The target is an AraC effector-binding domain-containing protein from Listeria.

Target sequence: MSLQSARLEEHEDLFLIGLAWQGTFTEARKGNILNVIKKMRSFLGEEFTELYGISIHNIEEGFTHYSAVLADHKPKTLPDELEWLEIPAHTYFVGKHEGKTNVEATYKEVAAEIKRRHYEPYMTANFPVFDPLPFKMEVFDLKHDINEESEFEIRIPVIQTITD

Starting nanobody, numbered sequentially along the chain: QLQLVESGGGLVQAGGSLRLSCTASGRTNDMGWFRQGPGKEREFVARIWRAGGSTYYADSVKGRFTISRDNAKNTLYLQMNSLKSEDTAVYYCAAVAYIISFDEPSYESWGKGTRVTVSS

A model of the two together, with the target as the first chain:
Amino acid sequence: MSLQSARLEEHEDLFLIGLAWQGTFTEARKGNILNVIKKMRSFLGEEFTELYGISIHNIEEGFTHYSAVLADHKPKTLPDELEWLEIPAHTYFVGKHEGKTNVEATYKEVAAEIKRRHYEPYMTANFPVFDPLPFKMEVFDLKHDINEESEFEIRIPVIQTITD
Amino acid sequence: QLQLVESGGGLVQAGGSLRLSCTASGRTNDMGWFRQGPGKEREFVARIWRAGGSTYYADSVKGRFTISRDNAKNTLYLQMNSLKSEDTAVYYCAAVAYIISFDEPSYESWGKGTRVTVSS
């Protein structure tokens, strides 16, 4: 896949309200992630235009996922299922997954392109990392159904490396 | 302002056990325990994610300490077993500011600490 539209962007702090899921890759493949997305959409009014899928690979054979939307302010109360989420300002590698293609292949190309541009995915010592891209943000257009064939924007937090 | 209050510290003999508690004034996301021993820098002990209850421990406490939480009570726990003299420290409860932690100082709120002294 060509990543000629790929770019580096500085993003401000993001504030979101989201539905959390944590489980195994096997559970995710059984459609649990699509069910989380569907459930999150059931909380939303039609004014929302984007859905953020955030994956954190903090589990050896699974991950933590948030299906979320942007929020202007922290609400005083939330249903137990929903969480207030903050993601700090950072530099992101931004790419696009073309619909109806293999997502894993897209992420392999993303990882390779980050390295070619002399960046590395941001890593933390705060917890174990079980994926070469431990933090993945996927931005979906809510005007379309979201399913296994969907396209989405990819955002990976990165830090510039010192070459040689 | 989120307030965090630790309790359960005290004096215990080596090989003994203590359970620390931390009550939050409101709903929290991920939480953690840190400690600061005499003359040492504050160090990470354990973290628990709100979603799914996943946990992560510093190597020095793995297998001896267990972090847990009760979201209905807004309370975080640290069960400390097989205590050693090097576990002597002030233990701090902390609430995570960001779901993705790029640097350790991403915690938004800290308790005032509870002292644990392990005698030999």
């Amino acid at each position: 896949m060509s990543l000629q539209s790929a770019r580096l962007e500085e993003h401000e702090d993001l504030f979101l309200i989201g539905l959390a899921w944590q489980g195994t890759f096997t559970e995710a493949r059984k459609g649990n992630i699509l069910n989380v997305i569907k459930k999150m959409r059931s909380f939303l009014g039609e004014e929302f235009t984007e859905l953020y899928g955030i994956s954190i690979h903090n589990i050896e054979e699974g991950f933590t996922h948030y299906s979320a939307v942007l929020a202007d302010h922290k609400p005083k109360t939330l249903p137990d299922e929903l969480e207030w989420l903050e993601i700090p300002a950072h530099t992101y590698f931004v790419g696009k997954h073309e619909g109806k293609t293999n997502v894993e292949a897209t992420y392999k190309e993303v990882a390779a392109e980050i390295k070619r541009r002399h960046y590395e995915p941001y890593m933390t010592a705060n917890f174990p990392v079980f994926d070469p891209l431990p933090f993945k943000m996927e931005v979906f257009d809510l005007k379309h159904d979201i399913n296994e064939e969907s396209e989405f924007e990819i955002r990976i937090p990165v830090i510039q490396t010192i070459t040689d | 302002q989120l307030q965090l209050v630790e309790s359960g510290g005290g004096l215990v003999q080596a090989g003994g056990s203590l359970r620390l508690s931390c009550t939050a004034s409101g709903r929290t996301n991920d939480m953690g325990w840190f400690r600061q021993g005499p003359g040492k820098e504050r160090e990470f002990v354990a973290r628990i994610w709100r979603a799914g209850g996943s946990t992560y421990y510093a190597d020095s406490v793995k297998g001896r300490f267990t972090i847990s939480r009760d979201n209905a009570k807004n309370t975080l726990y640290l069960q400390m077993n097989s205590l050693k003299s090097e576990d002597t420290a002030v233990y701090y409860c902390a609430a995570v500011a960001y779901i993705i932690s790029f640097d350790e100082p991403s915690y938004e709120s800290w308790g005032k600490g509870t002292r644990v002294t392990v005698s030999s």

Nothing here was measured: all structures and effects on binding are computed predictions.

## Mutant 1: W49I

Can isoleucine stand in for the binder's Trp49? W49I is predicted to bind worse than the starting design, which remains the running best. Trp49 rests against target Phe127, and the mutant cannot be placed confidently on the target. Isoleucine may lack the broad face needed to cover that aromatic ring.

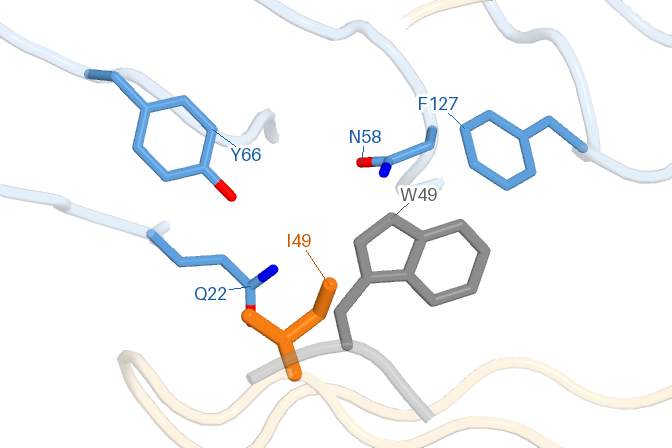
W49I near target Gln22, Asn58, Tyr66 and Phe127, with the old side chain gray, the new one orange and target residues blue. Here and below, any dashes link polar atoms that lie close in one sampled model; a bond that most other predictions lack is treated as absent in the text.

## Mutant 2: F102L

What happens when binder Phe102 becomes leucine? F102L is predicted to bind about as well and is not kept. Phenylalanine lies against target Pro88, His90, Tyr122 and Pro157, and its backbone hydrogen-bonds to Tyr122. Leucine only grazes target Met123, Thr124, Asn126 and Phe127, while binder Ile99 gains contact with target Ile56, which may offset the loss.

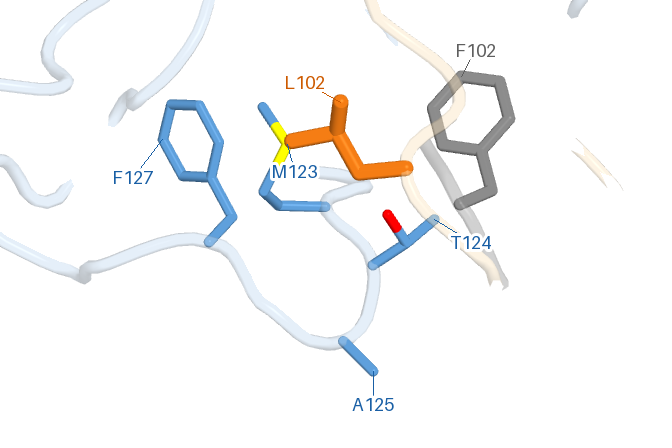
F102L near target Met123, Thr124, Ala125 and Phe127, with the old binder laid onto the new pose.

## Mutant 3: D30I

How does isoleucine fare in place of binder Asp30? Predicted binding is worse with D30I. Aspartate only brushes target Tyr66, and the mutant gives no reliable complex, so the contacts do not explain this result.

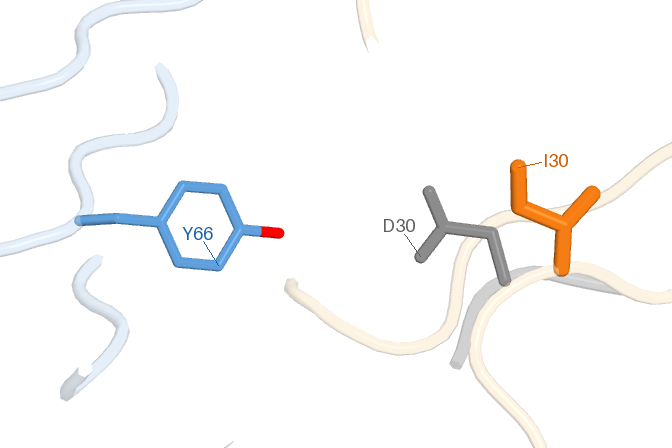
D30I beside target Tyr66.

## Mutant 4: I99Y

What does tyrosine do at binder position 99? I99Y is predicted to bind worse. Ile99 nestles among target Ile54, Tyr66, Leu85 and Ile87, and its backbone hydrogen-bonds to that of Glu86. The mutant's placement is uncertain, but this hydrophobic strand surface may suit isoleucine's shape more than a large ring with a polar tip.

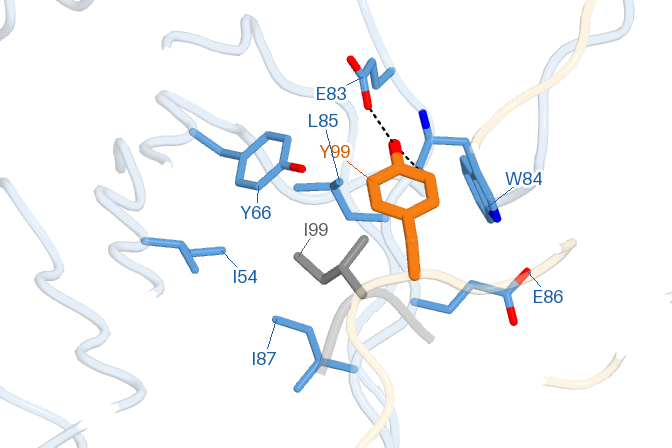
I99Y among target Ile54, Tyr66, Leu85, Glu86 and Ile87.

## Mutant 5: Y56D

Can aspartate replace binder Tyr56? The prediction for Y56D is worse binding, with no dependable bound structure. Tyr56 lies along the target loop at Asn126, Phe127 and Pro128. A short, charged side chain probably cannot cover this surface as the ring does.

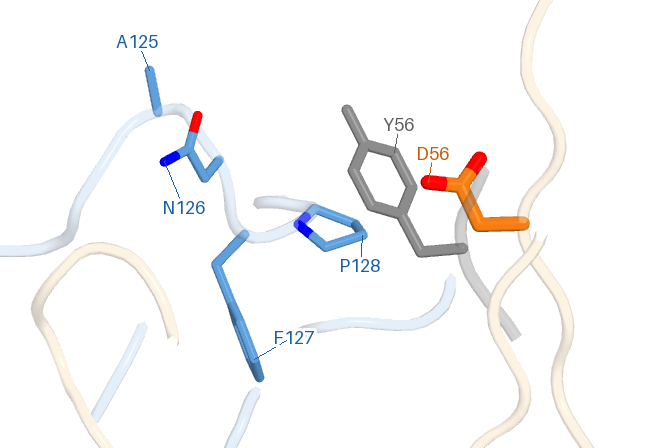
Y56D beside target Ala125, Asn126, Phe127 and Pro128.

## Mutant 6: Y98V

What follows from changing binder Tyr98 to valine? Y98V is predicted to bind worse. Tyrosine hydrogen-bonds to target Asp13 and also lies against Glu86, Ile87 and Pro88. Valine's contacts remain unresolved, but it has neither the hydroxyl nor the reach that these interactions seem to require.

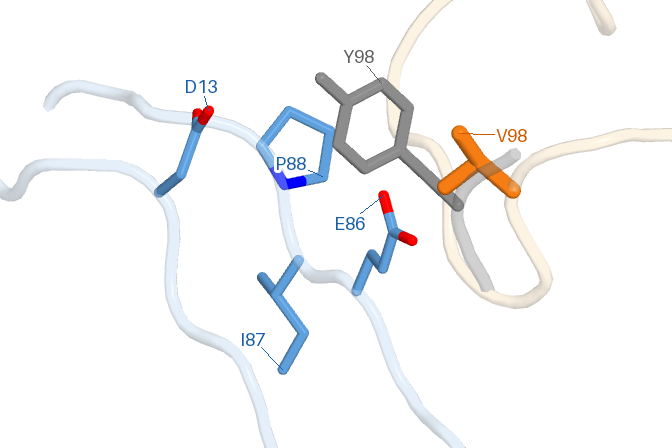
Y98V near target Asp13, Glu86, Ile87 and Pro88.

## Mutant 7: S54K

How does lysine compare with binder Ser54? Worse binding is predicted for S54K. Serine makes a hydrogen bond to target Gln22, whereas the mutant has no trustworthy placement. Lysine can also donate hydrogen bonds, but it may be too long for a partner so close.

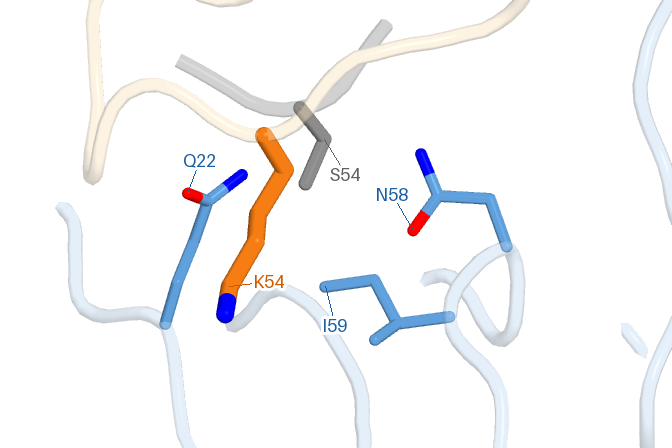
S54K near target Gln22, Asn58 and Ile59.

## Mutant 8: N29Y and I99L

What if binder Asn29 becomes tyrosine and Ile99 becomes leucine? Together, N29Y and I99L are predicted to bind worse, and their contacts are uncertain. Asn29 hydrogen-bonds to the backbone of target Trp84, while Ile99 occupies the hydrophobic patch around target Leu85 and Ile87. Losing the amide or moving the side-chain branch could each be costly, and this pair cannot separate them.

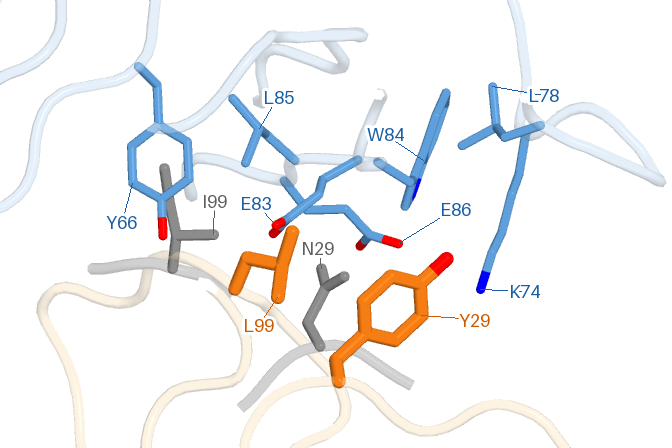
N29Y and I99L near target Tyr66, Glu83, Trp84, Leu85 and Glu86.

## Mutant 9: W49H

Does histidine serve at binder position 49? W49H is predicted to bind worse and yields no convincing complex. Histidine is aromatic, but smaller and more polar than tryptophan. Taken with W49I, this suggests that the contact with target Phe127 benefits from tryptophan's large ring system.

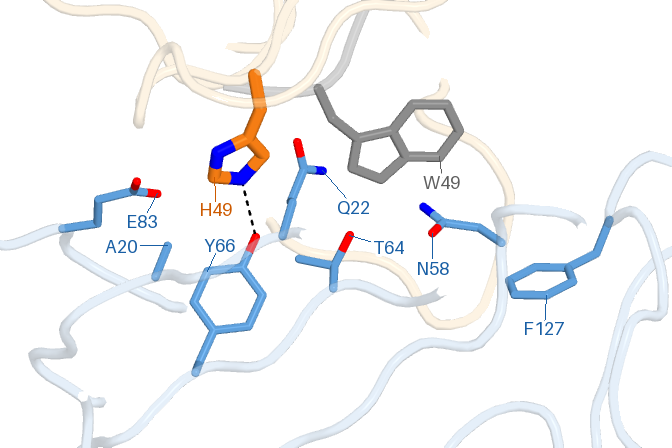
W49H near target Gln22, Asn58, Tyr66 and Phe127.

## Mutant 10: Y98D

What does aspartate do in place of binder Tyr98? Predicted binding is worse for Y98D, with no secure placement. Like valine, aspartate gives up the ring that reaches target Asp13 and Pro88. It would also bring negative charge near target Asp13 and Glu86, a possible further penalty.

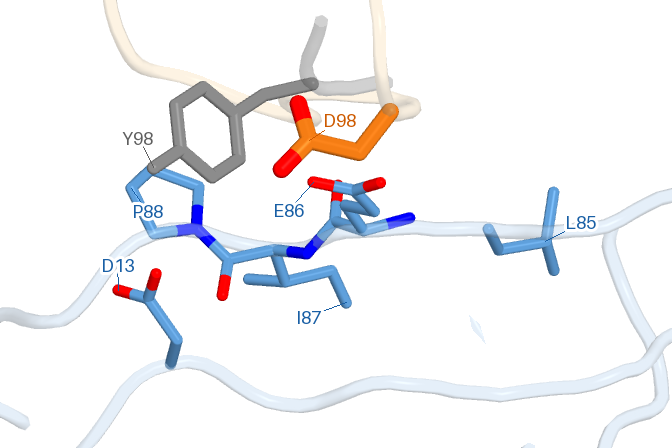
Y98D laid onto the earlier design's pose, near target Asp13, Glu86, Ile87 and Pro88.

## Mutant 11: Y56V

Can valine take over from binder Tyr56? Y56V is predicted to bind worse, and how it would sit is unclear. Since both a charged and a hydrophobic replacement fall short, the target's Asn126 to Pro128 loop seems to favor tyrosine's broad, flat surface.

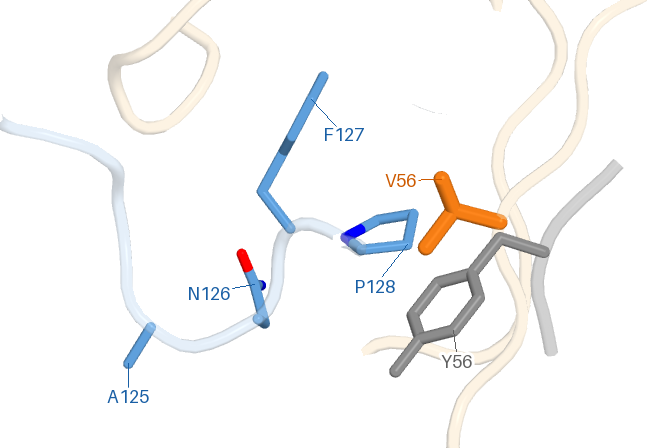
Y56V beside target Ala125, Asn126, Phe127 and Pro128.

## Mutant 12: R27F

How does phenylalanine fare in place of binder Arg27? R27F is predicted to bind worse. Arginine hydrogen-bonds to the target backbone at Leu78, Pro79, Asp80 and Leu82. No reliable structure emerges for the mutant, but a phenyl ring cannot make those bonds, which probably explains the decline.

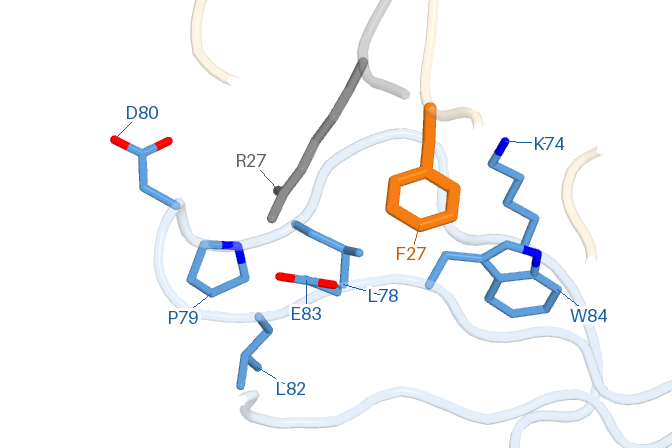
R27F near target Leu78, Pro79, Asp80 and Leu82.

## Mutant 13: A97R

How does arginine fare in place of binder Ala97? A97R is predicted to bind better and becomes the running best. Alanine scarcely reaches target Glu86, whereas arginine lies against it and forms salt bridges with both Asp13 and Glu86. Pairing with these acids appears to outweigh the loss of binder Arg27's hydrogen bond to the backbone of target Leu78.

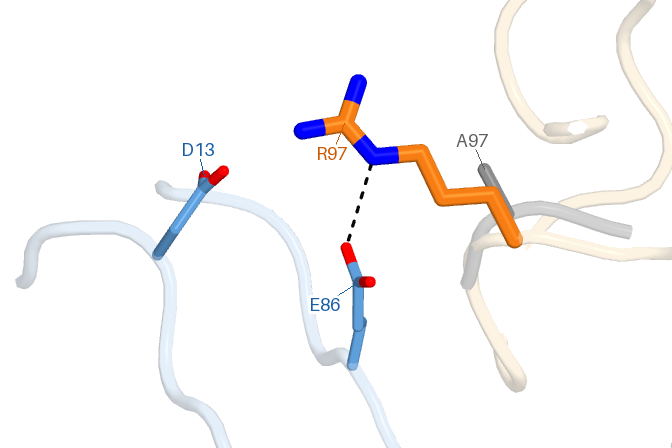
A97R beside target Asp13 and Glu86.

## Mutant 14: Y98R and E108T

What happens when Y98R and E108T are added to the binder carrying A97R? This mutant is predicted to bind far worse, and neither substitution is kept. Tyr98 hydrogen-bonds to target Asp13 and covers Glu86 to Pro88, while Glu108 has no lasting target contact in the running best. The new contacts are unknown. Losing tyrosine is a plausible cause given Y98V and Y98D, though neither substitution is tested alone.

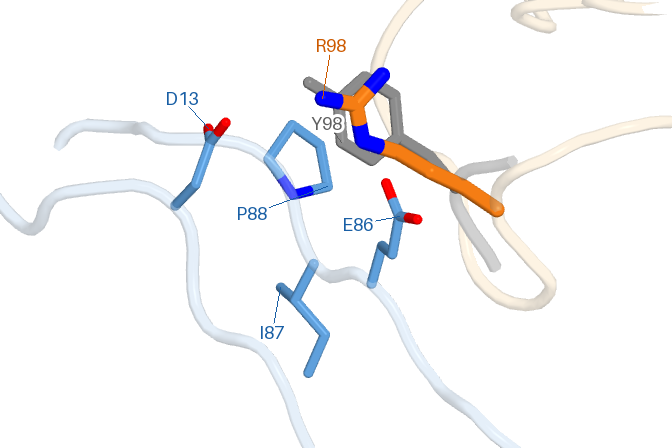
Y98R near target Asp13, Glu86, Ile87 and Pro88.

## Mutant 15: I100T and P105K

What if binder Ile100 becomes threonine and Pro105 becomes lysine? Better binding is predicted, so I100T and P105K join A97R in the running best. Ile100 contacts target Phe135, and the smaller, more polar threonine touches both Phe135 and Ile87. Position 105 makes no consistent target contact before or after, while binder Ser54 gains a hydrogen bond to target Asn58. A closer local fit or a loop freed from proline's constraint could be responsible, so neither substitution gets sole credit.

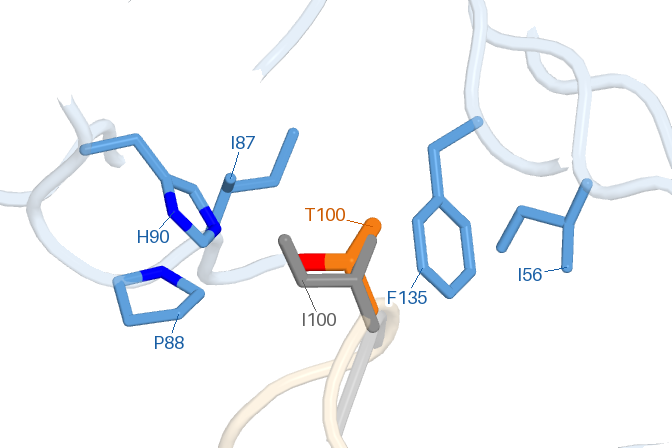
I100T near target Ile56, Ile87, Pro88, His90 and Phe135.

## Mutant 16: F102N

Can asparagine replace binder Phe102? F102N is predicted to bind far better and is carried forward. In the design it is made from, Phe102 lies against target Asn126, Phe127 and Phe135, with a backbone hydrogen bond to Thr124. Asparagine keeps all but the Phe135 contact and adds a hydrogen bond to the backbone of Asn126. Its amide may satisfy this loop as phenylalanine and leucine cannot, although F102L was tested in a different background.

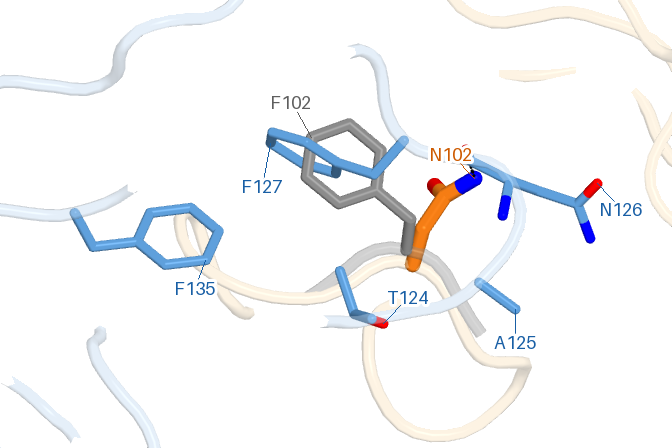
F102N near target Thr124, Asn126, Phe127 and Phe135.

## Mutant 17: A51L and I99H

What do A51L and I99H do together in the binder? Predicted binding is far worse, with no credible complex, and the running best stands. Ala51's backbone hydrogen-bonds to target Gln22, and Ile99 sits among target Ile56, Tyr66, Leu85 and Ile87. A polar ring may fit that patch poorly, or leucine may crowd Gln22, but the effects cannot be separated.

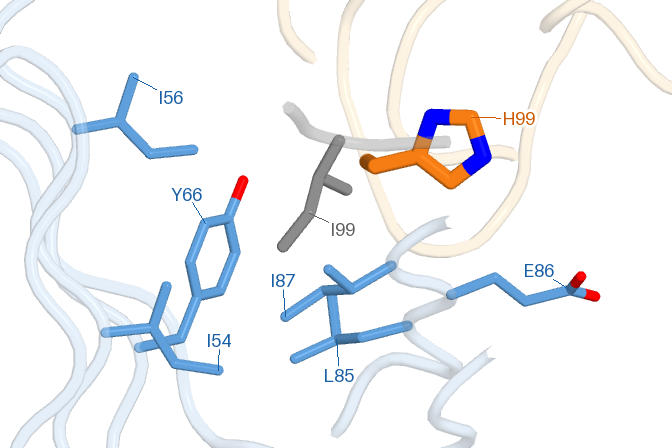
I99H laid onto the earlier design's pose, among target Ile54, Ile56, Tyr66, Leu85 and Ile87.

## What the predictions favor

The best design overall carries A97R, I100T, F102N and P105K. It is predicted to bind far better than the start, with a confidently modelled interface.

Final sequence: QLQLVESGGGLVQAGGSLRLSCTASGRTNDMGWFRQGPGKEREFVARIWRAGGSTYYADSVKGRFTISRDNAKNTLYLQMNSLKSEDTAVYYCAAVRYITSNDEKSYESWGKGTRVTVSS

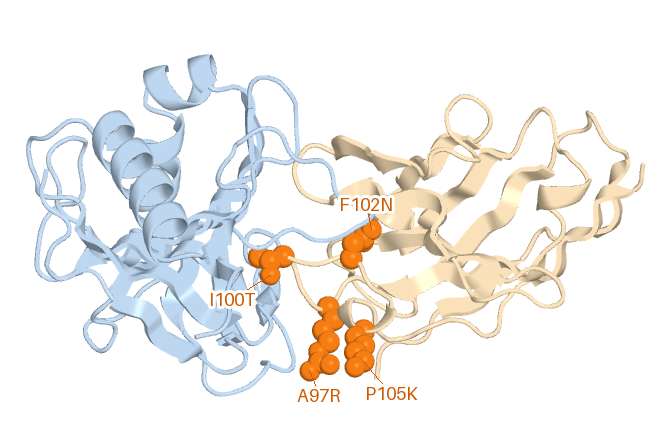
The final complex, with the target pale blue, the binder pale orange and side chains that differ from the start as orange spheres.

The predictions favor an interface built around binder positions 97 to 102. Arginine at 97 pairs with target Asp13 and Glu86, and tyrosine at 98 supplies a ring for packing and a hydrogen bond to Asp13. Isoleucine at 99 fits the target's hydrophobic strands while pairing backbones with Glu86. Small polar residues suit the next stretch: Asn102 bonds to the backbone of target Asn126, and Thr100 to target His90 in the final complex, though threonine was tested only alongside Lys105.

Around this core, the predictions favor the binder's large aromatics, Trp49 and Tyr56, against target Phe127 and Pro128. They also favor Arg27 as a donor to the target backbone at Asp80 and Leu82, and a short hydrogen-bonding side chain at 54 for target Gln22.

The changes to avoid, by these predictions, are shrinking the aromatics at binder positions 49, 56 and 98, putting a ring at 27 or 99, and placing lysine at 54. Asp30 is also favored over isoleucine, a reminder that a residue with little target contact can still matter.